# Tuning a minibinder against a bacterial DUF2442 protein

The site on this bacterial DUF2442 domain-containing protein poses a mixed chemical problem: hydrophobic side chains lie among acids and lysines, largely on loops. A binder must cover the nonpolar patches while accommodating the neighboring charges. The starting design is an 89-residue minibinder that meets the site with a β-sheet and a helix.

Target sequence: MIIIDGICYADNFKKVLEVTSVSALDDYQLRVTFSTNEIKIFDFKPLLIYPAFVHLKDPVLFVNCYVDTDFGAVCWDENTDIATERLYQDGYAE

Starting binder sequence: NNNLISDDEIKAKDVMFNEEPDGTLKVIFKLEGKGKTFLAFFEVTEKEIKYEIYDASDGKLIEDSDDDLYKAVRRKGEKLARREFRHRQ

Here is the predicted structure of the unmutated complex.
Amino acid sequence: MIIIDGICYADNFKKVLEVTSVSALDDYQLRVTFSTNEIKIFDFKPLLIYPAFVHLKDPVLFVNCYVDTDFGAVCWDENTDIATERLYQDGYAE
Amino acid sequence: NNNLISDDEIKAKDVMFNEEPDGTLKVIFKLEGKGKTFLAFFEVTEKEIKYEIYDASDGKLIEDSDDDLYKAVRRKGEKLARREFRHRQ
Repeated sequence: MIIIDGICYADNFKKVLEVTSVSALDDYQLRVTFSTNEIKIFDFKPLLIYPAFVHLKDPVLFVNCYVDTDFGAVCWDENTDIATERLYQDGYAE
Repeated sequence: NNNLISDDEIKAKDVMFNEEPDGTLKVIFKLEGKGKTFLAFFEVTEKEIKYEIYDASDGKLIEDSDDDLYKAVRRKGEKLARREFRHRQ
């Protein structure tokens, strides 16, 4: 149950998992720190074949990843981002 | 346009979500800009987005208007809610 300004809302709400820091590593890998304080390595290379991500083959673009300050999501530009849950589920512990 | 409030002037915080079995995503968050705070509720599907935006200082629902700050808050909130929906598909 979530109460906002005296209004009771549905019980099923969960906090959005956030990224607190990200670093690009060699070979299109990402080191990702989550709001849980876990650190995972994510292999981005398989995603480079998809139209949404193909421009990130340029290593100058890939290394300039950042954390969006609103939701704590990994982004490369206004139109290029990846689901935080995908980084978490498919990443492996450092 | 110089008269528009940019997305960077609006910050989202305290994001909560609920995924319904039918694929509907509900998102609740605070949106802050120009010294004011809004509570925003979004319901997103592949076909439509519904919203209710409240003034956090008094808890009152804000009606749709041409106010520049309200429009910026709504635009930013819709963008983020749709992004969250896309991320969970």

All structures and binding effects here are a prediction model's presumably reasonable estimates, and none has been measured. Each round makes replacements in the parent sequence, the best design up to that point, and is compared with it.

## Round 1: I10→V and V15→A

Binder I10, in a loop, grazes target D70. V15, on the first strand, pairs its backbone with target V16 and packs against V16 and F71. The variant is predicted to engage the target more strongly and becomes the parent sequence. Both smaller residues keep their predecessors' contacts, leaving the gain unexplained.

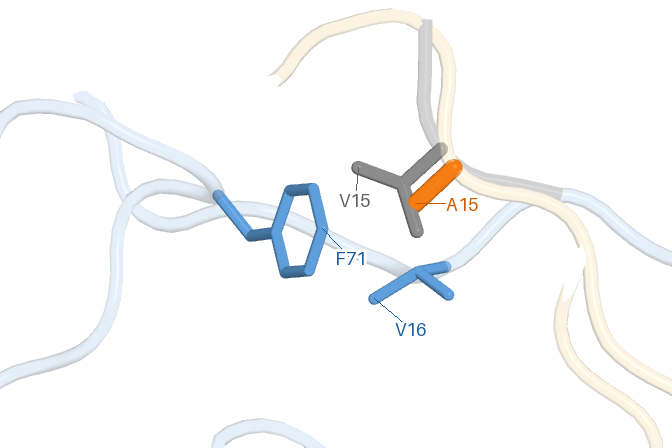
Binder V15→A beside target V16 and F71, with the old side chain gray, the new one orange and target residues blue. Dashes in these pictures mark polar contacts in a single prediction; a bond that most other predictions lack is treated as absent in the text.

## Round 2: A12→L and F17→L

On the first strand, binder A12 hydrogen-bonds to target D70 and packs against D70 and F71. F17 pairs with the target K14 backbone and covers K14, K15 and V16. The predicted effect on binding is strongly detrimental, and both replacements are dropped. L12 merely brushes D70, and L17 loses K15. Crowding at 12 or the missing ring at 17 could be responsible.

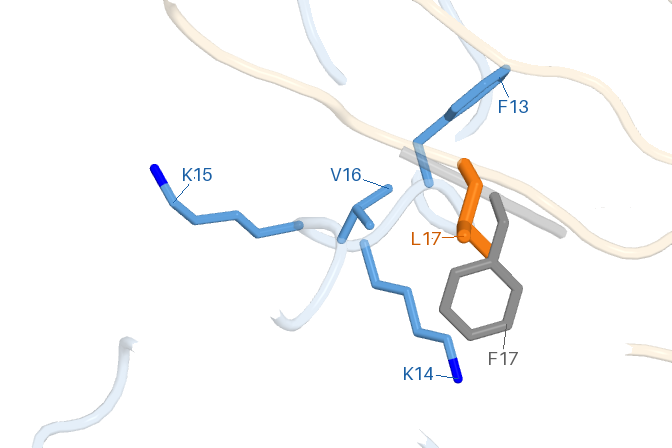
Binder F17→L with target F13, K14, K15 and V16.

## Round 3: M16→W and F17→Y

Binder M16 lies against target F13, K14 and K15, while F17 covers K14 through V16. For predicted binding, the pair is beneficial, and both are carried forward. W16 additionally reaches target I2, Y17 preserves the phenylalanine's contacts, and binder D14 gains a salt bridge to target K15. The broad indole plausibly buries more nonpolar surface, though its contribution is not isolated.

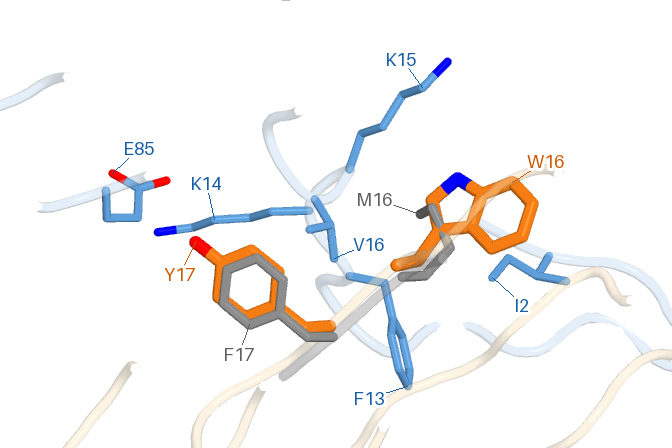
Binder M16→W and F17→Y with target I2, F13, K14, K15 and V16.

## Round 4: H87→Q

Binder H87, near the end of the helix, hydrogen-bonds to target D81 and rests on A83. Predicted affinity turns out lower, so histidine stays. Q87 touches A83 but makes no bond to D81 here. The flexible amide may fit this spot less well than a rigid, polar ring.

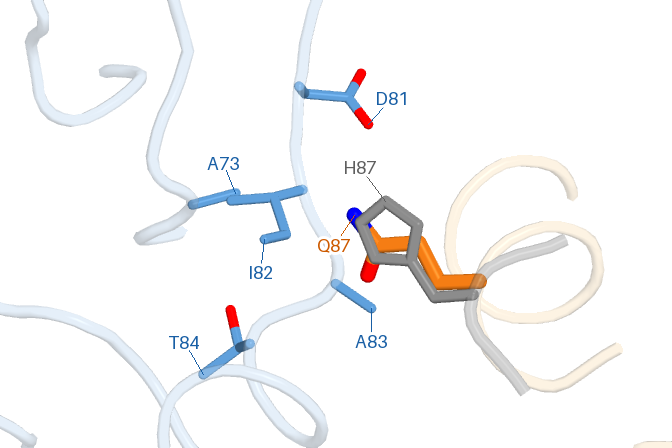
Binder H87→Q with target D81, I82 and A83.

## Round 5: N18→V and H87→L

Binder N18, on the first strand, contacts target N12 and F13, and H87 meets D81 and A83. The modelled variant engages the target less strongly than the parent sequence and is discarded. V18 retains only F13, and L87 only A83. Neither side chain can hydrogen-bond, a likely drawback beside polar target groups.

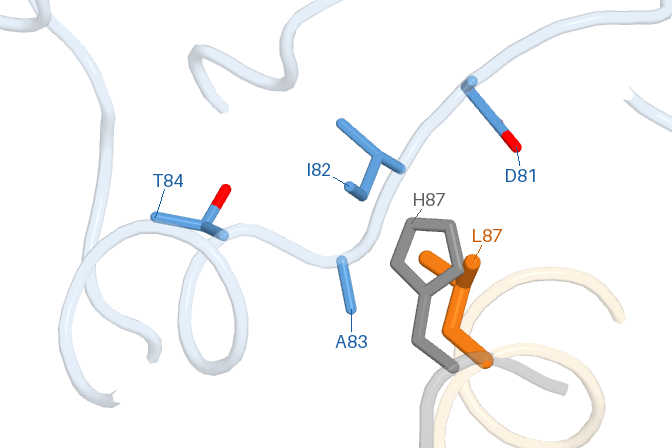
Binder H87→L with target D81, I82 and A83.

## Round 6: Y17→K and R88→K

Binder Y17 covers target K14 through V16, whereas helix residue R88 only skims V16 and E85. The computed effect on binding is detrimental, and neither replacement is kept. K17 holds the backbone pairing and forms a salt bridge to target E85 but stops packing on K14 and K15; K88 has no stable contact. The new ion pair may not compensate for a ring lying along the lysines' hydrocarbon stems.

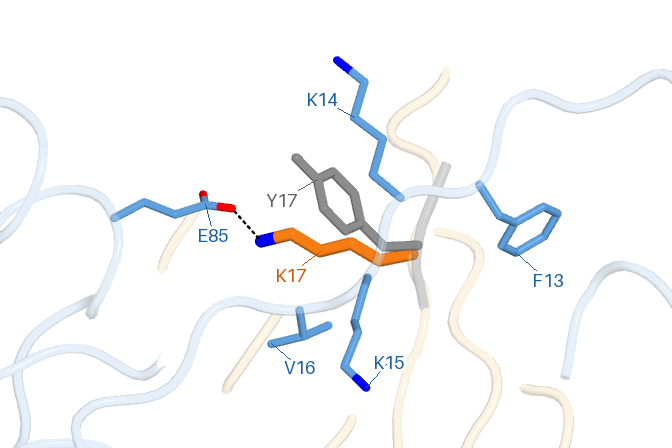
Binder Y17→K with target K14, K15, V16 and E85.

## Round 7: K11→M and D14→P

On the first strand, binder K11 lightly touches target T69 and D70, and D14 forms a salt bridge with K15 while lying near the like-charged E18. As far as predicted binding goes, the pair is detrimental, leaving the parent sequence in place. M11 just grazes D70, and P14 loses the salt bridge. Proline also lacks a backbone NH and may distort the strand.

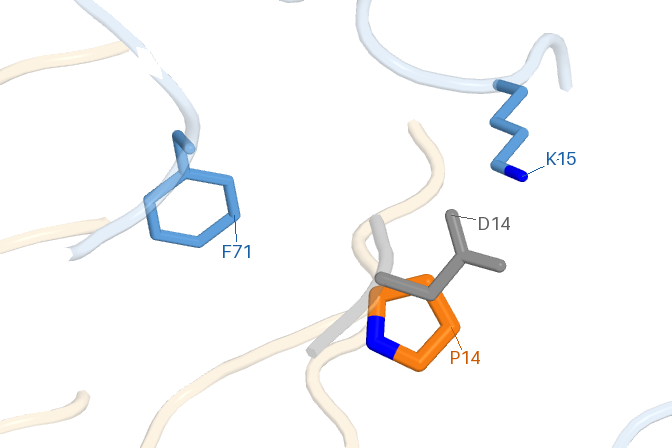
Binder D14→P with target K15 and F71.

## Round 8: L39→V and G59→K

Binder L39, on the third strand, packs against target I4, and G59, on the fifth, has marginal contact with I4 and D5. Computed affinity turns out higher, and both replacements enter the parent sequence. V39 touches target I4, D5, I7 and Y9, while K59 rests on G6. The shorter, strand-favoring valine may let the sheet settle closer, although either replacement could drive the gain.

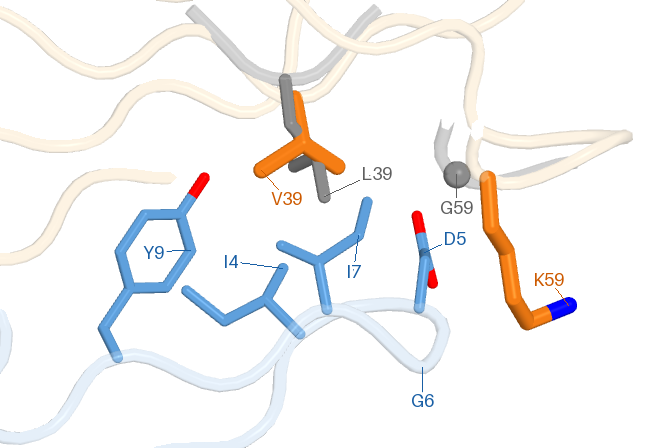
Binder L39→V and G59→K with target I4, D5, G6, I7 and Y9.

## Round 9: E84→Y

Binder E84, on the helix, makes glancing contact with target V16 and F71. The variant is expected to engage the target less strongly, so glutamate remains. Y84 packs against both and hydrogen-bonds to target E85, but binder A15 and R83 lose their packing and backbone bond, respectively, with target F71. The added ring may disturb an existing fit.

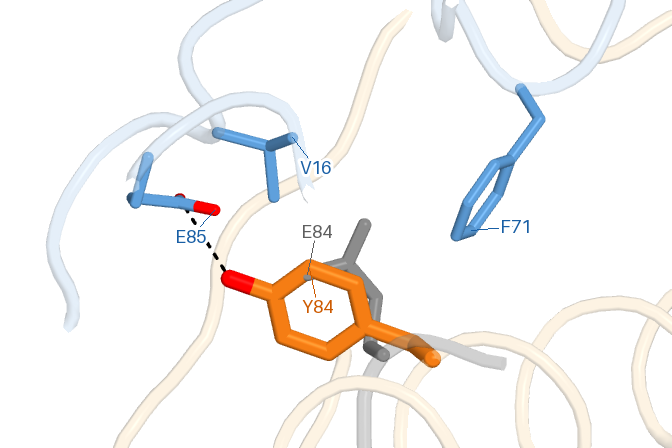
Binder E84→Y with target V16, F71 and E85.

## Round 10: Y54→W and H87→Q

Binder Y54, on the fourth strand, packs against target I7, and H87 now touches I82 as well as D81 and A83. The predicted effect on binding is unfavorable, and the pair is set aside. W54 keeps I7, while Q87 bonds to D81 but misses I82. Binder contacts from V39 to target D5 and K59 to G6 also disappear, so thinner packing may be the cost.

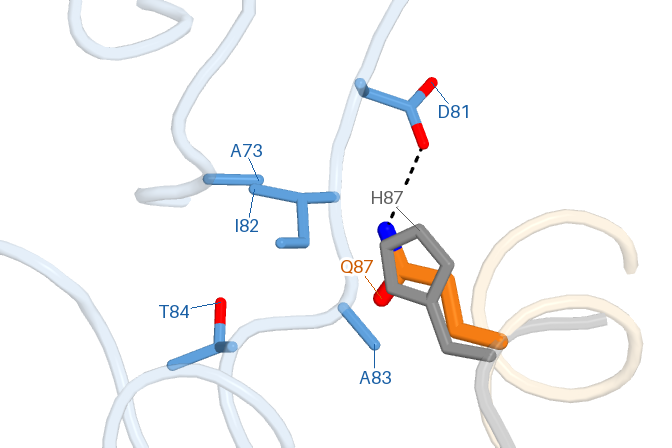
Binder H87→Q with target D81, I82 and A83.

## Round 11: Y54→W and A56→Y

Binder Y54 contacts target I7, and loop residue A56 contacts D5. For modelled binding, these replacements are detrimental, and neither is retained. Y56 still touches D5, but W54 has no persistent target contact, and binder N18 loses its bond to the target N12 backbone. Two enlarged neighbors may be too bulky together.

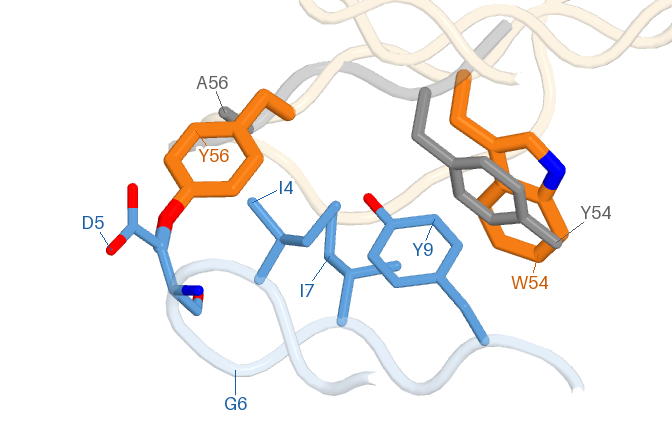
Binder Y54→W and A56→Y with target I4, D5, G6, I7 and Y9.

## Round 12: H87→Q

This replacement returns alone in the current parent sequence, where binder H87 meets target D81, I82 and A83. Predicted affinity is again lower, and histidine stays. Q87 keeps the D81 bond and A83 contact but loses I82. Since glutamine falls short with or without that bond, the ring's shape probably matters too.

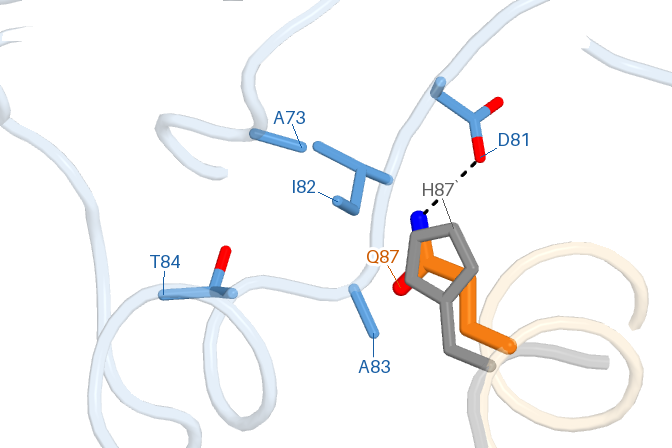
Binder H87→Q with target D81, I82 and A83.

## Round 13: Y17→F and R86→M

Binder Y17 spans target K14 through V16, and helix residue R86 forms a salt bridge with D81. The variant is predicted to engage the target less strongly and is not carried forward. F17 reproduces the tyrosine's contacts, whereas M86 has no lasting ones. The lost salt bridge is the likelier cause, though the hydroxyl at 17 may contribute.

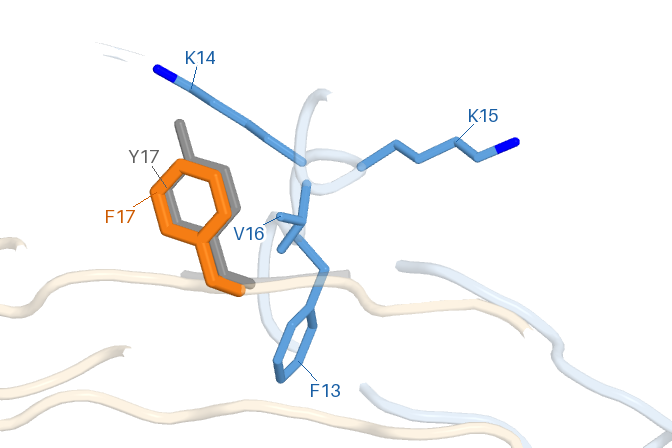
Binder Y17→F with target F13, K14, K15 and V16.

## Round 14: F41→L

Binder F41, on the third strand, packs against target Y9 and F13. The modelled effect on binding is favorable, and L41 joins the parent sequence. Leucine keeps both contacts. Elsewhere, binder K11 gains a salt bridge to target D70, and A12 pairs with the D70 backbone. A smaller hydrophobic side chain may allow better seating across the interface.

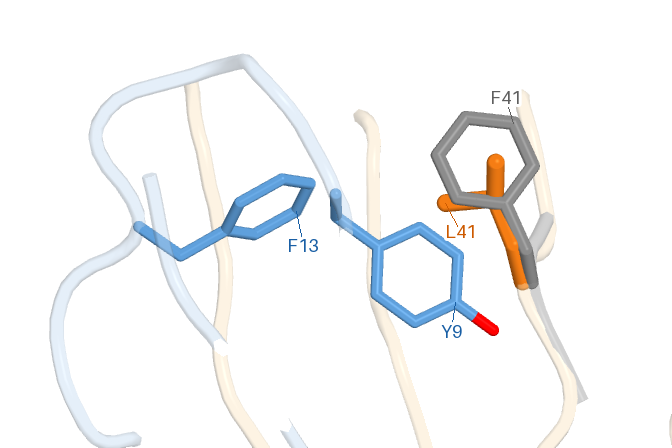
Binder F41→L with target Y9 and F13.

## Round 15: A15→I and H87→N

Binder A15 pairs with the target V16 backbone and packs against V16 and F71, while H87 meets D81, I82 and A83. For predicted binding, the combination is severely detrimental and is discarded. I15 loses F71, N87 has no steady partner, and binder K11 loses its bonds to target T69 and D70. Isoleucine may be too large, asparagine too short, or both.

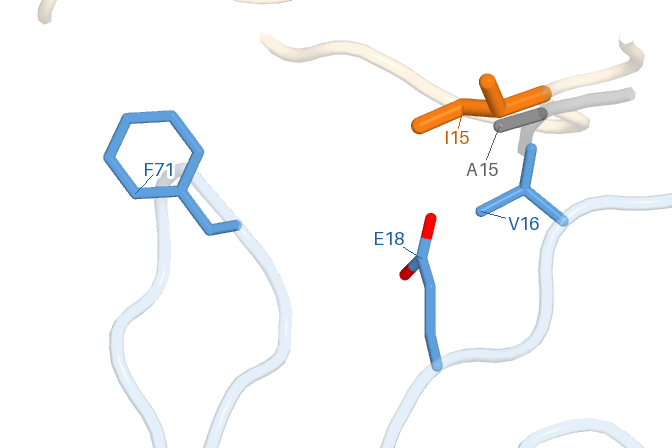
Binder A15→I with target V16, E18 and F71.

## Round 16: K11→L

Binder K11 hydrogen-bonds to target T69 and both packs and forms a salt bridge with D70. Computed affinity turns out lower, so lysine is retained. L11 only skims these residues, and binder A12 loses its backbone pairing with D70. The amine probably helps secure this acidic loop, as a hydrocarbon cannot.

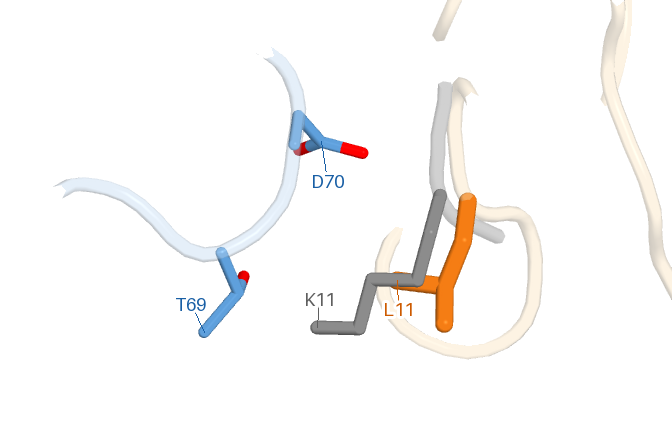
Binder K11→L with target T69 and D70.

## Round 17: A15→I and A56→Q

Binder A15 sits against target V16 and F71, and A56 against D5. The modelled variant engages the target far less strongly, and the parent sequence stands. Q56 makes no stable contact. I15 keeps the alanine's partners, yet binder K11 again loses its bonds to target T69 and D70. The recurrence suggests that bulk at 15 displaces the strand, though I15 is never tested alone.

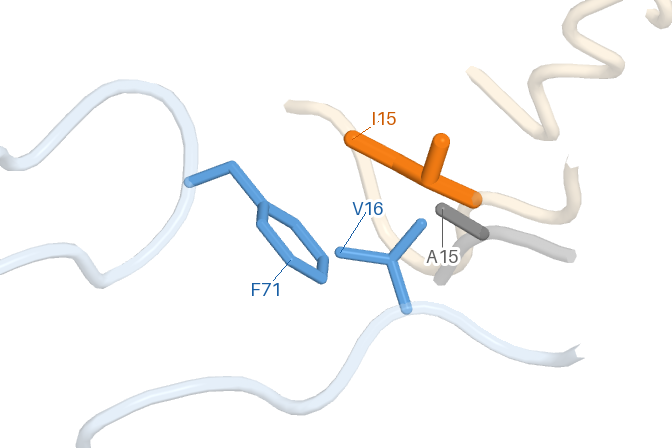
Binder A15→I with target V16 and F71.

## Round 18: K26→R and R83→P

Binder K26, on the second strand, forms a salt bridge with target D11 and packs on F13. Helix residue R83 forms one with D68, bonds to the F71 backbone and touches D81. The predicted effect on binding is strongly detrimental, and both are dropped. R26 retains only F13, P83 has no steady contact, and binder K11 loses its bonds to target T69 and D70. Proline probably disrupts the helix besides removing a well-connected charge, but its share is not isolated.

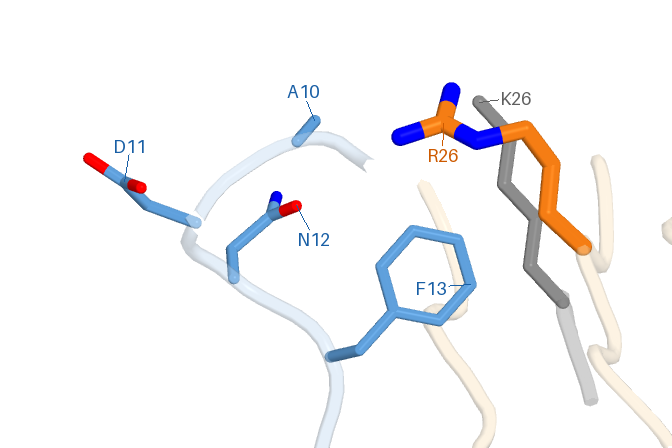
Binder K26→R with target D11, N12 and F13.

## The resulting design

The best design is the round 14 variant, carrying I10→V, V15→A, M16→W, F17→Y, L39→V, F41→L and G59→K. It is predicted to bind far better than the starting design, with a confidently modelled interface.

Final binder sequence: NNNLISDDEVKAKDAWYNEEPDGTLKVIFKLEGKGKTFVALFEVTEKEIKYEIYDASDKKLIEDSDDDLYKAVRRKGEKLARREFRHRQ

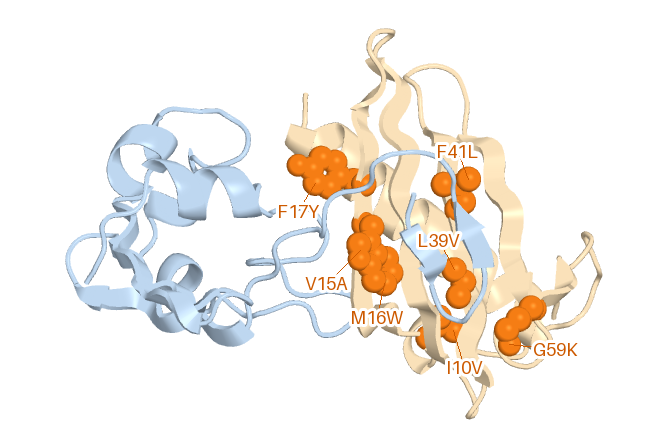
The final complex, with the target pale blue, the binder pale orange and side chains that differ from the start as orange spheres.

## What this target wants from a binder

The predictions favor a first strand whose backbone pairs with target D70, V16 and K14 through binder positions 12, 15 and 17. Small residues suit 12 and 15, beside target F71, while aromatics suit 16 and 17, over target F13 through V16. Modest aliphatic side chains, V39 and L41, are favored against the target's I4, I7, Y9 and F13. Several of these preferences rest on paired replacements.

Around this core, the models favor positive charge facing target acids: binder K11 at D70, K26 at D11, R83 at D68 and R86 at D81. Position 87 does best as histidine, which combines a bond to target D81 with packing on I82 and A83.

The predictions argue against extra bulk at binder positions 12, 15, 54, 56 and 84, proline in the contacting strand or helix, and nonpolar replacements for polar anchors. Added contacts alone do not ensure better predicted binding, because one residue's gain can cost its neighbors their fit.